Shaping a minibinder for a helix-turn-helix regulator

A valine sat among the charged side chains of one target helix, offering a small nonpolar patch between glutamates, a lysine and an arginine. The target was a helix-turn-helix transcriptional regulator from Alphaproteobacteria, and its partner was a minibinder of 93 residues. Every structure and binding effect described here was computed, and nothing was measured.

Target sequence: MVAPVSGLCDIKNINTGLNMSILKISIRQVKAARALLAWSQEDMARESGVSLPTIRRLEAQDGDIGGRPETGEKIRVTLEAAGVEFIPENGGGAGVRLKKSAVT

Starting binder: SELERLAREVERAFEEALKRAKNLRELFKEVYEKVLELLPEAYRGAMRVVIRKHERGRLEQARNGFVKVLSYALNASDEQIEEMIRYYERRLQ

Structure prediction before any mutation:
């Protein structure tokens, strides 16, 4: 009855910064992701659980998502669950795209 | 640790659902609902997106979103989550 959880139980040792780099997304990337999904700011607030005033405040700023890390994480994970892929800066410019199976 | 506890609870949700589910759609319906209860508040919005896609018959899209949610919540790679999910899928078949 041994479950195949050994990989999950080792998660503390595989954190080599991959998830940390994912947390550094820009306001431009968030706006573009929302546009790709055809979401209003109200839609994003509803789907992410982040208040609409907070969404409006964040999108009015420049640079990377600031504020509390939890807020940015809510937004990012919700956008990714909806099918958005964030493309990190890797020699080229940072970007966003929709996964092939997530068009709708 | 807290992540290890959460990982065990997720796997328990699969084990419990396997006792009742007749097919993958039923398996994931039960698992998604339980995981929504288990996750920190930060991930509940994303899980509702997953559940909505599943309810609408977008089963693969829901599954892909679930992989992403668990990857964040458990601080694990997509591949690790996918491998765990495949284990439970095979046990149903």
């Amino acid at each position: 009855m041994v479950a195949p959880v050994s990989g999950l139980c080792d998660i503390k040792n595989i954190n080599t910064g991959l998830n940390m780099s994912i947390l550094k997304i820009s306001i431009r990337q968030v706006k573009a992701a929302r546009a790709l999904l055809a979401w209003s700011q109200e839609d994003m607030a509803r789907e992410s659980g982040v208040s609409l005033p907070t969404i409006r405040r964040l999108e009015a700023q420049d640079g990377d998502i600031g504020g509390r890390p939890e807020t940015g994480e809510k937004i990012r994970v919700t956008l990714e669950a909806a099918g958005v892929e964030f493309i990190p800066e890797n020699g080229g410019g940072a970007g966003v795209r929709l996964k092939k199976s997530a068009v709708t | 640790s807290e992540l290890e506890r959460l990982a065990r609870e997720v796997e328990r949700a699969f084990e419990e659902a396997l006792k009742r589910a007749k097919n993958l759609r039923e398996l994931f319906k039960e698992v998604y609902e339980k995981v929504l209860e288990l996750l920190p508040e930060a991930y509940r919005g994303a899980m509702r997106v997953v559940i909505r896609k599943h309810e609408r018959g977008r089963l693969e899209q829901a599954r892909n979103g679930f992989v992403k949610v668990l990857s964040y919540a458990l601080n694990a790679s997509d591949e690790q989550i996918e491998e765990m999910i495949r284990y439970y899928e095979r046990r149903l078949q």

That valine was V77. In the starting model, the binder met it with Y43 and A46 from helix 3 and Y72 from helix 4. Around this patch, binder residues E41, R52 and K68 formed salt bridges with the target's K74, E47 and E80, respectively. Each variant was made by replacing residues in the best design so far.

The first variant combined A7L, G45P and Y72R. In helix 1, A7 had grazed target L8, and in helix 3, G45 had brushed target E47 and T78. Y72 had rested against target R76, V77 and E80, hydrogen bonding to both charged residues. After these replacements, the binder was predicted to bind far more tightly, and all three were carried forward. The binder shifted on the target. L7 still only grazed target L8, P45 settled against target S48, and binder V49 gained a contact with target A81. R72 stayed on target V77 and formed a salt bridge with E80, although it lay near the target's positive R76, while binder K68 lost its own bridge to that glutamate. Exchanging flexible glycine for proline may have fixed a useful backbone shape, and the new charge pair may have helped, but this variant could not divide the credit.

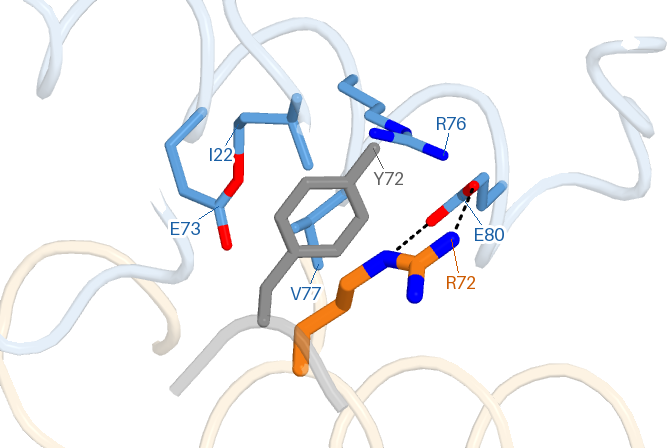
Y72R is shown near target E73, R76, V77 and E80, with the old side chain in gray, the new one in orange and target residues in blue. These views use one predicted model apiece and draw its polar contacts as dashes; the text counts only contacts that most of the models share.

The next replacement, P45Y, put a tyrosine where proline had lain against target S48. Predicted binding, given P45Y, dropped sharply, and the proline stayed. The binder could no longer be placed reliably on the target, so there were no new contacts to interpret. Proline's ring restricts the backbone in a way that tyrosine cannot, and losing that restraint was a plausible cause.

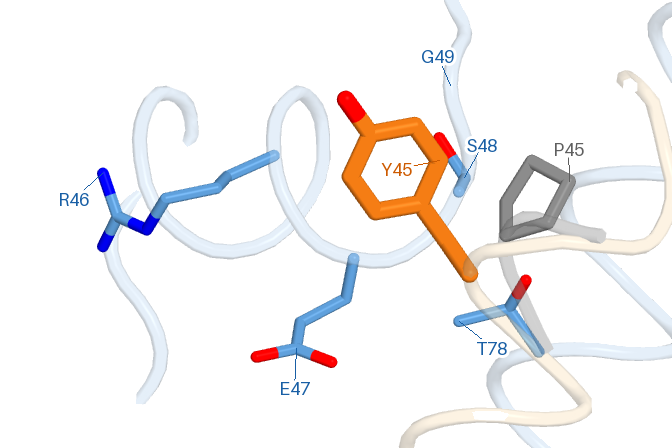
P45Y is shown with target E47, S48, G49 and T78.

Another variant joined L3K, K53Q and A76V. Neither L3 in helix 1 nor A76 in a loop had kept steady contact with the target, whereas K53 in helix 3 had leaned on target A82 and hydrogen bonded to its backbone. Under these replacements, modelled binding was essentially unaffected, and none was kept. K3 and V76 remained out of steady contact, Q53 only skimmed target A81 and A82, and binder Y87 picked up target A3. The lysine's hydrogen bond apparently contributed little, unless another change offset its loss.

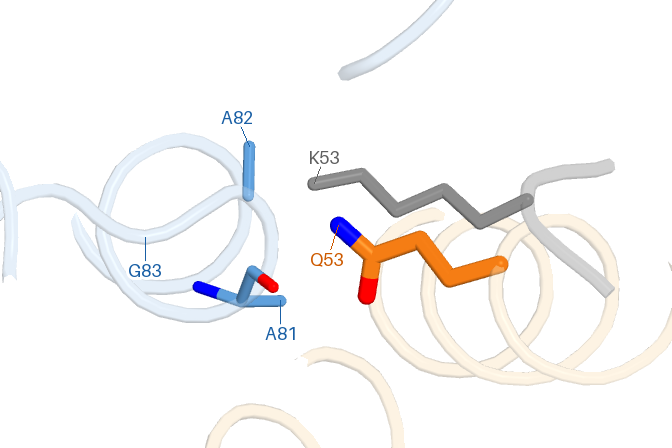
K53Q is shown beside target A81, A82 and G83.

A42L enlarged a helix 3 alanine that had touched target K74. After A42L, the binder was predicted to bind more tightly, and this became the best design so far. The leucine kept the contact with target K74 and also reached E70 and E73 on the same target helix. Glutamate and lysine carry their charges at the ends of short hydrocarbon chains, and leucine probably gained by covering those nonpolar stretches. A surface that looks charged in sequence can thus accommodate a hydrophobic side chain.

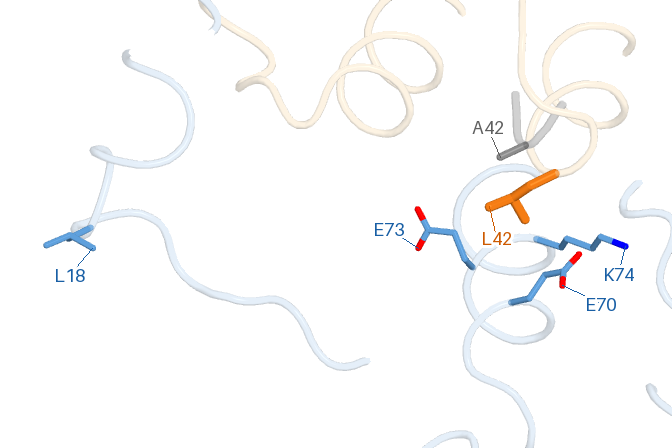
A42L is shown with target L18, E70, E73 and K74.

V69I, Y88R and R91Y came together. V69 in helix 4 had lightly touched target V77 and A81, while Y88 and R91 in helix 5 had made no lasting contact. Computed binding, given this trio, fell steeply, and the variant was set aside. I69 pressed on target V77, R88 grazed target V2, Y91 found no steady partner, and binder R72 now lay against target R76. These contacts did not clearly explain the loss. Crowding near the valine, repulsion between the arginines and a disturbed helix 5 were all possible.

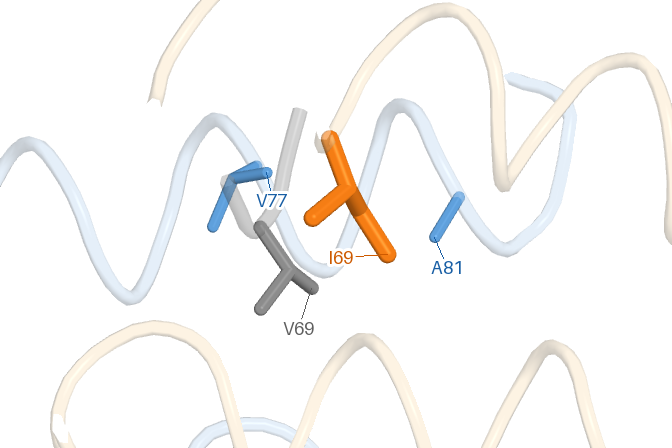
V69I is shown next to target V77 and A81.

The following variant carried A46S, K53R and Q80E. A46 had sat on target V77, K53 had held the backbone of target A82, and Q80 in helix 5 had brushed target D10 and I14. Under these replacements, predicted binding was far worse, and they were discarded. No dependable arrangement of the complex emerged. Serine may have brought a hydroxyl into a nonpolar contact, or the new glutamate may have been repelled by target D10, but neither was tested alone.

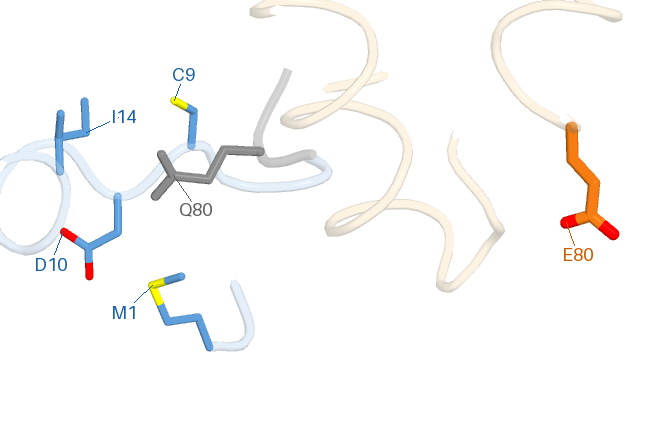
Q80E is shown near target M1, C9, D10 and I14, with the variant overlaid on the earlier design's pose.

N75I changed a loop asparagine that had rested on target I14 and hydrogen bonded to target N15. After N75I, the binder was expected to bind about as before, and the asparagine was retained. The isoleucine lay against target L18 instead, so a new nonpolar contact seemed to compensate roughly for the contacts given up.

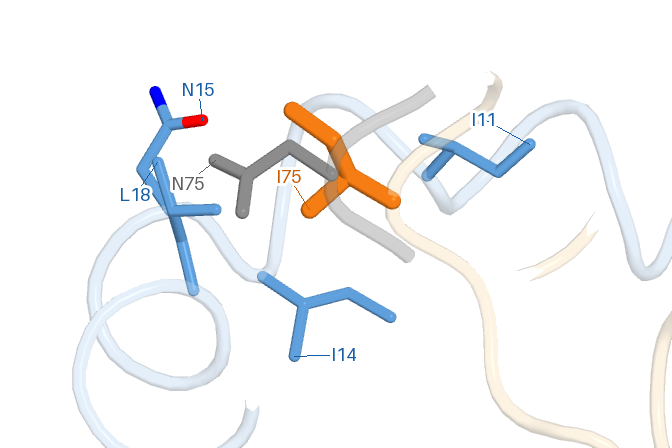
N75I is shown among target I11, I14, N15 and L18.

G65P replaced a helix 4 glycine that had made only glancing contact with target E80 and A81. Expected binding, given G65P, dropped a long way, and the glycine remained. The proline did rest against target A81, so the contacts alone did not account for the result. Proline lacks the backbone amide hydrogen needed within a helix, and it may have distorted helix 4. Its effect evidently depended on where it was placed.

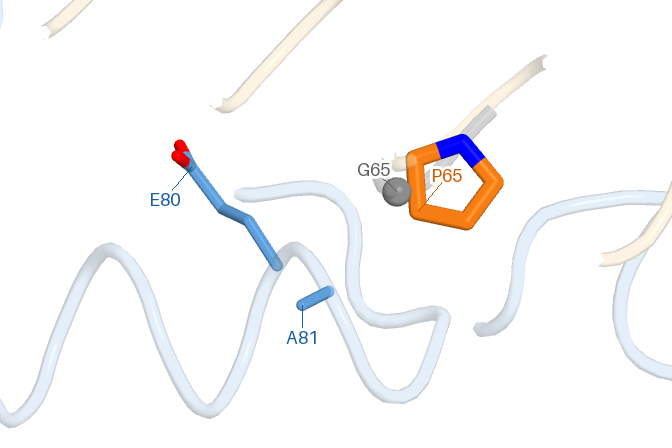
G65P is shown beside target E80 and A81.

Next came E11R, L42N and A46L. E11 in helix 1 had skimmed target L8, L42 had covered target E70, E73 and K74, and A46 had met target V77. Under this combination, modelled binding was much worse, and nothing was carried forward. The binder's position became uncertain. Asparagine probably surrendered the nonpolar cover provided by L42, and leucine may have fitted poorly in the space of A46, although the effects of the three replacements could not be separated.

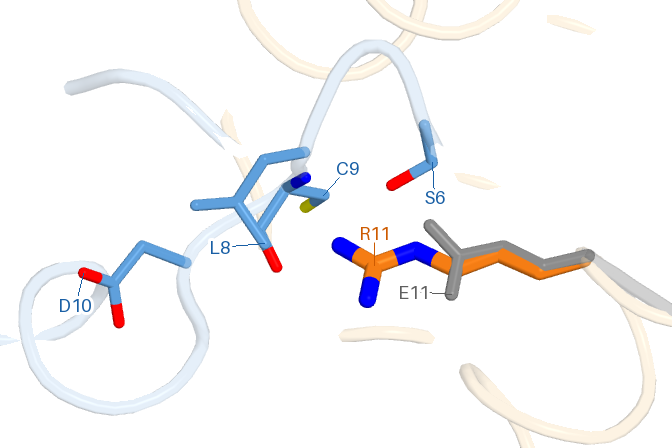
E11R is shown with target S6, L8, C9 and D10, with the variant superimposed on the earlier design's pose.

M84S shortened a helix 5 methionine that had no regular partner on the target. After M84S, the binder was predicted to bind much as it had, and the replacement was not adopted. The serine contacted target L8, and binder K68 regained its salt bridge with target E80. These additions apparently counted for little, perhaps because water competes well for exposed charges.

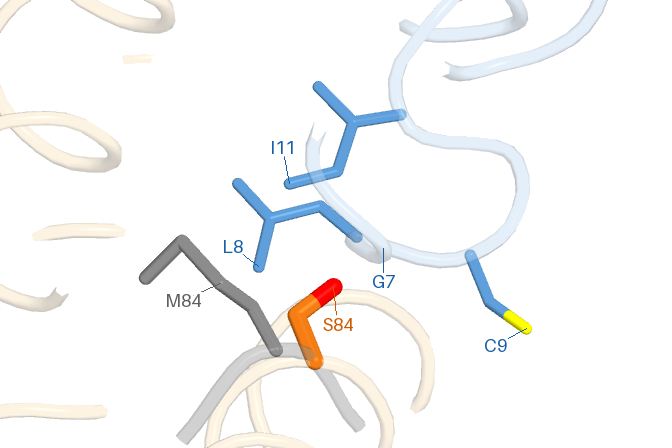
M84S is shown near target G7, L8, C9 and I11.

P45I, N64H and Y87F altered helices 3, 4 and 5, respectively. P45 had lain on target S48, N64 had leaned on target K99, and Y87 had just reached target P4. Predicted binding, given these changes, fell heavily, and the best design so far stood. The complex had no trustworthy geometry. Loss of the proline was the leading suspect in light of P45Y, though the other replacements may have contributed.

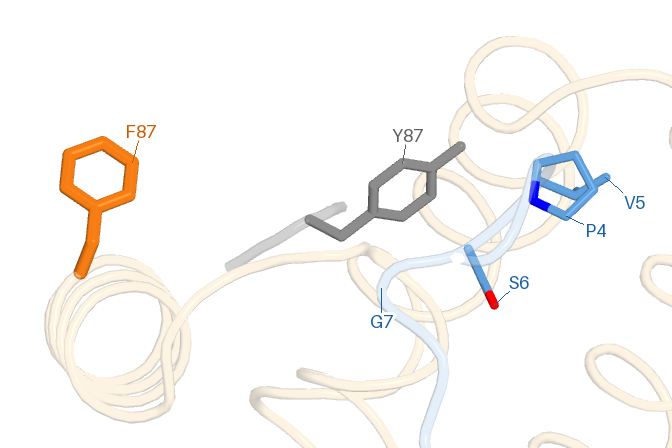
Y87F is shown with target P4, V5, S6 and G7, with the variant placed in the earlier design's pose.

A related variant combined L42G, P45D and Y87F. L42 had spanned target E70, E73 and K74, P45 had met target S48, and Y87 had grazed target P4. Under this set, computed binding was far worse, and it too was dropped. Again the binder found no well-defined position. Glycine removed the leucine's side chain while aspartate removed the proline's restraint, so helix 3 may have lost both contact surface and shape. The effect of Y87F alone remained unknown.

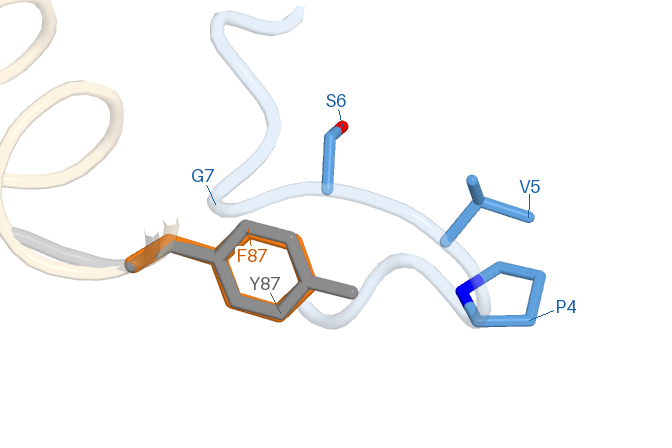
Y87F is shown beside target P4 through G7, with this variant laid over the earlier design's pose.

E83S removed the charge from a helix 5 residue that had faintly touched target M1. After E83S, the binder was expected to bind about equally well, and the glutamate was left in place. The serine made no steady contact with the target, which suggested that this light touch at the edge of the interface was dispensable.

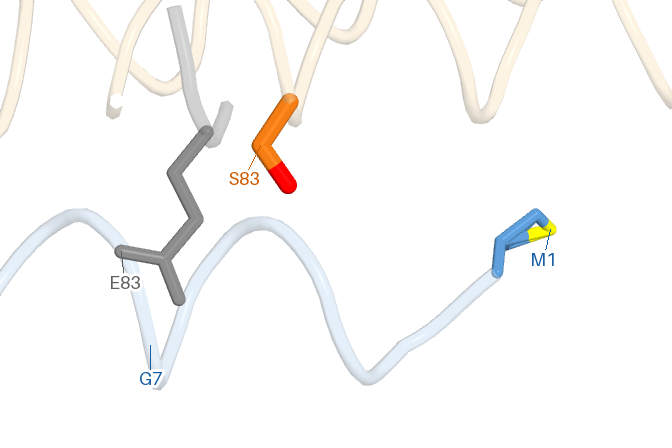
E83S is shown with target M1 and G7.

K53L exchanged the lysine that had rested on target A82 and hydrogen bonded to its backbone. Modelled binding, given K53L, stayed roughly level, and the lysine was kept. The leucine only brushed target A81, and its side chain could not form a hydrogen bond. This single replacement supported the inference from the variant containing K53Q that the bond added little.

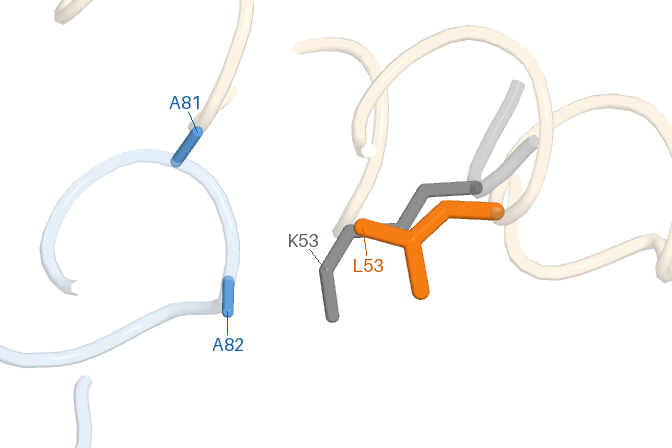
K53L is shown next to target A81 and A82.

Another variant brought together E4D, R72D and Q80I. E4 in helix 1 had made no steady contact, R72 had lain on target V77 and paired with target E80 near R76, and binder Q80 had skimmed target D10 and I14. Under these replacements, expected binding was far worse, and none was retained. The binder could not be positioned with confidence. Aspartate might have suited the target's positive R76, but it would have faced a like charge at E80 and was probably too short to cover V77. This made R72D a plausible cause, though it was not isolated.

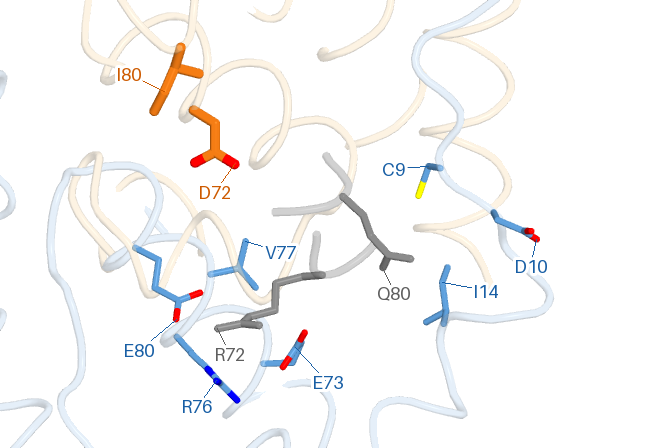
R72D and Q80I are shown with target D10, I14, R76, V77 and E80, with the variant overlaid on the earlier design's pose.

P45A put a small, helix-friendly residue in place of the proline that had touched target S48. After P45A, the binder was predicted to bind far more loosely, and the proline was preserved. No reliable placement was found. Because both small alanine and large tyrosine fared badly as single replacements, excess bulk could not be the common explanation. The position more likely needed proline's backbone restraint or the particular fit of its ring.

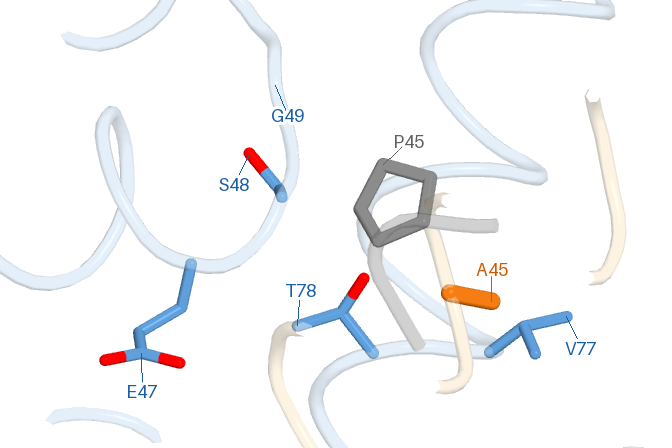
P45A is shown near target E47, S48, G49, V77 and T78, with the variant superimposed on the earlier design's pose.

The best design overall was the one reached with A42L, which also carried A7L, G45P and Y72R. It was predicted to bind far better than the starting binder, and its interface was modelled with confidence.

Final binder: SELERLLREVERAFEEALKRAKNLRELFKEVYEKVLELLPELYRPAMRVVIRKHERGRLEQARNGFVKVLSRALNASDEQIEEMIRYYERRLQ

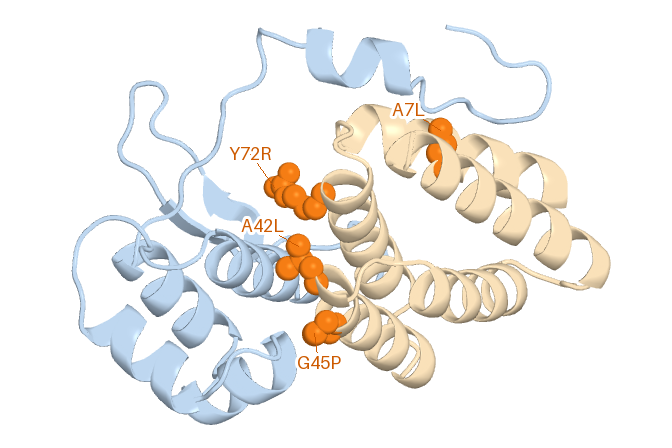
The whole final complex is shown with the target in pale blue, the binder in pale orange and the side chains that differ from the start as orange spheres.

Taken together, the predictions favored a binder that laid helices 3 and 4 around target V77. The clearest preferences were for proline at binder position 45, against target S48, and a nonpolar side chain such as leucine at 42, across target E70, E73 and K74. Evidence from combined replacements pointed less firmly to a small nonpolar residue at 46 and a long, positive one at 72, able to cover target V77 and pair with E80. Binder Y43 hydrogen bonded to target E73, V49 rested on target E47, A81 and A82, and R52 formed a salt bridge with target E47, but these positions were never varied. Binder L7 lay against target I11 in the final model, although its own contribution was unknown.

The predictions tolerated the glutamine and leucine tried at binder position 53 and the replacements at 75, 83 and 84, without favoring them. They argued most directly against removing the proline at 45 or introducing one at 65. They also disfavored combinations that put glycine or asparagine at 42, a polar or bulky residue at 46, isoleucine at 69, or a negative charge at 72 opposite the target's E80.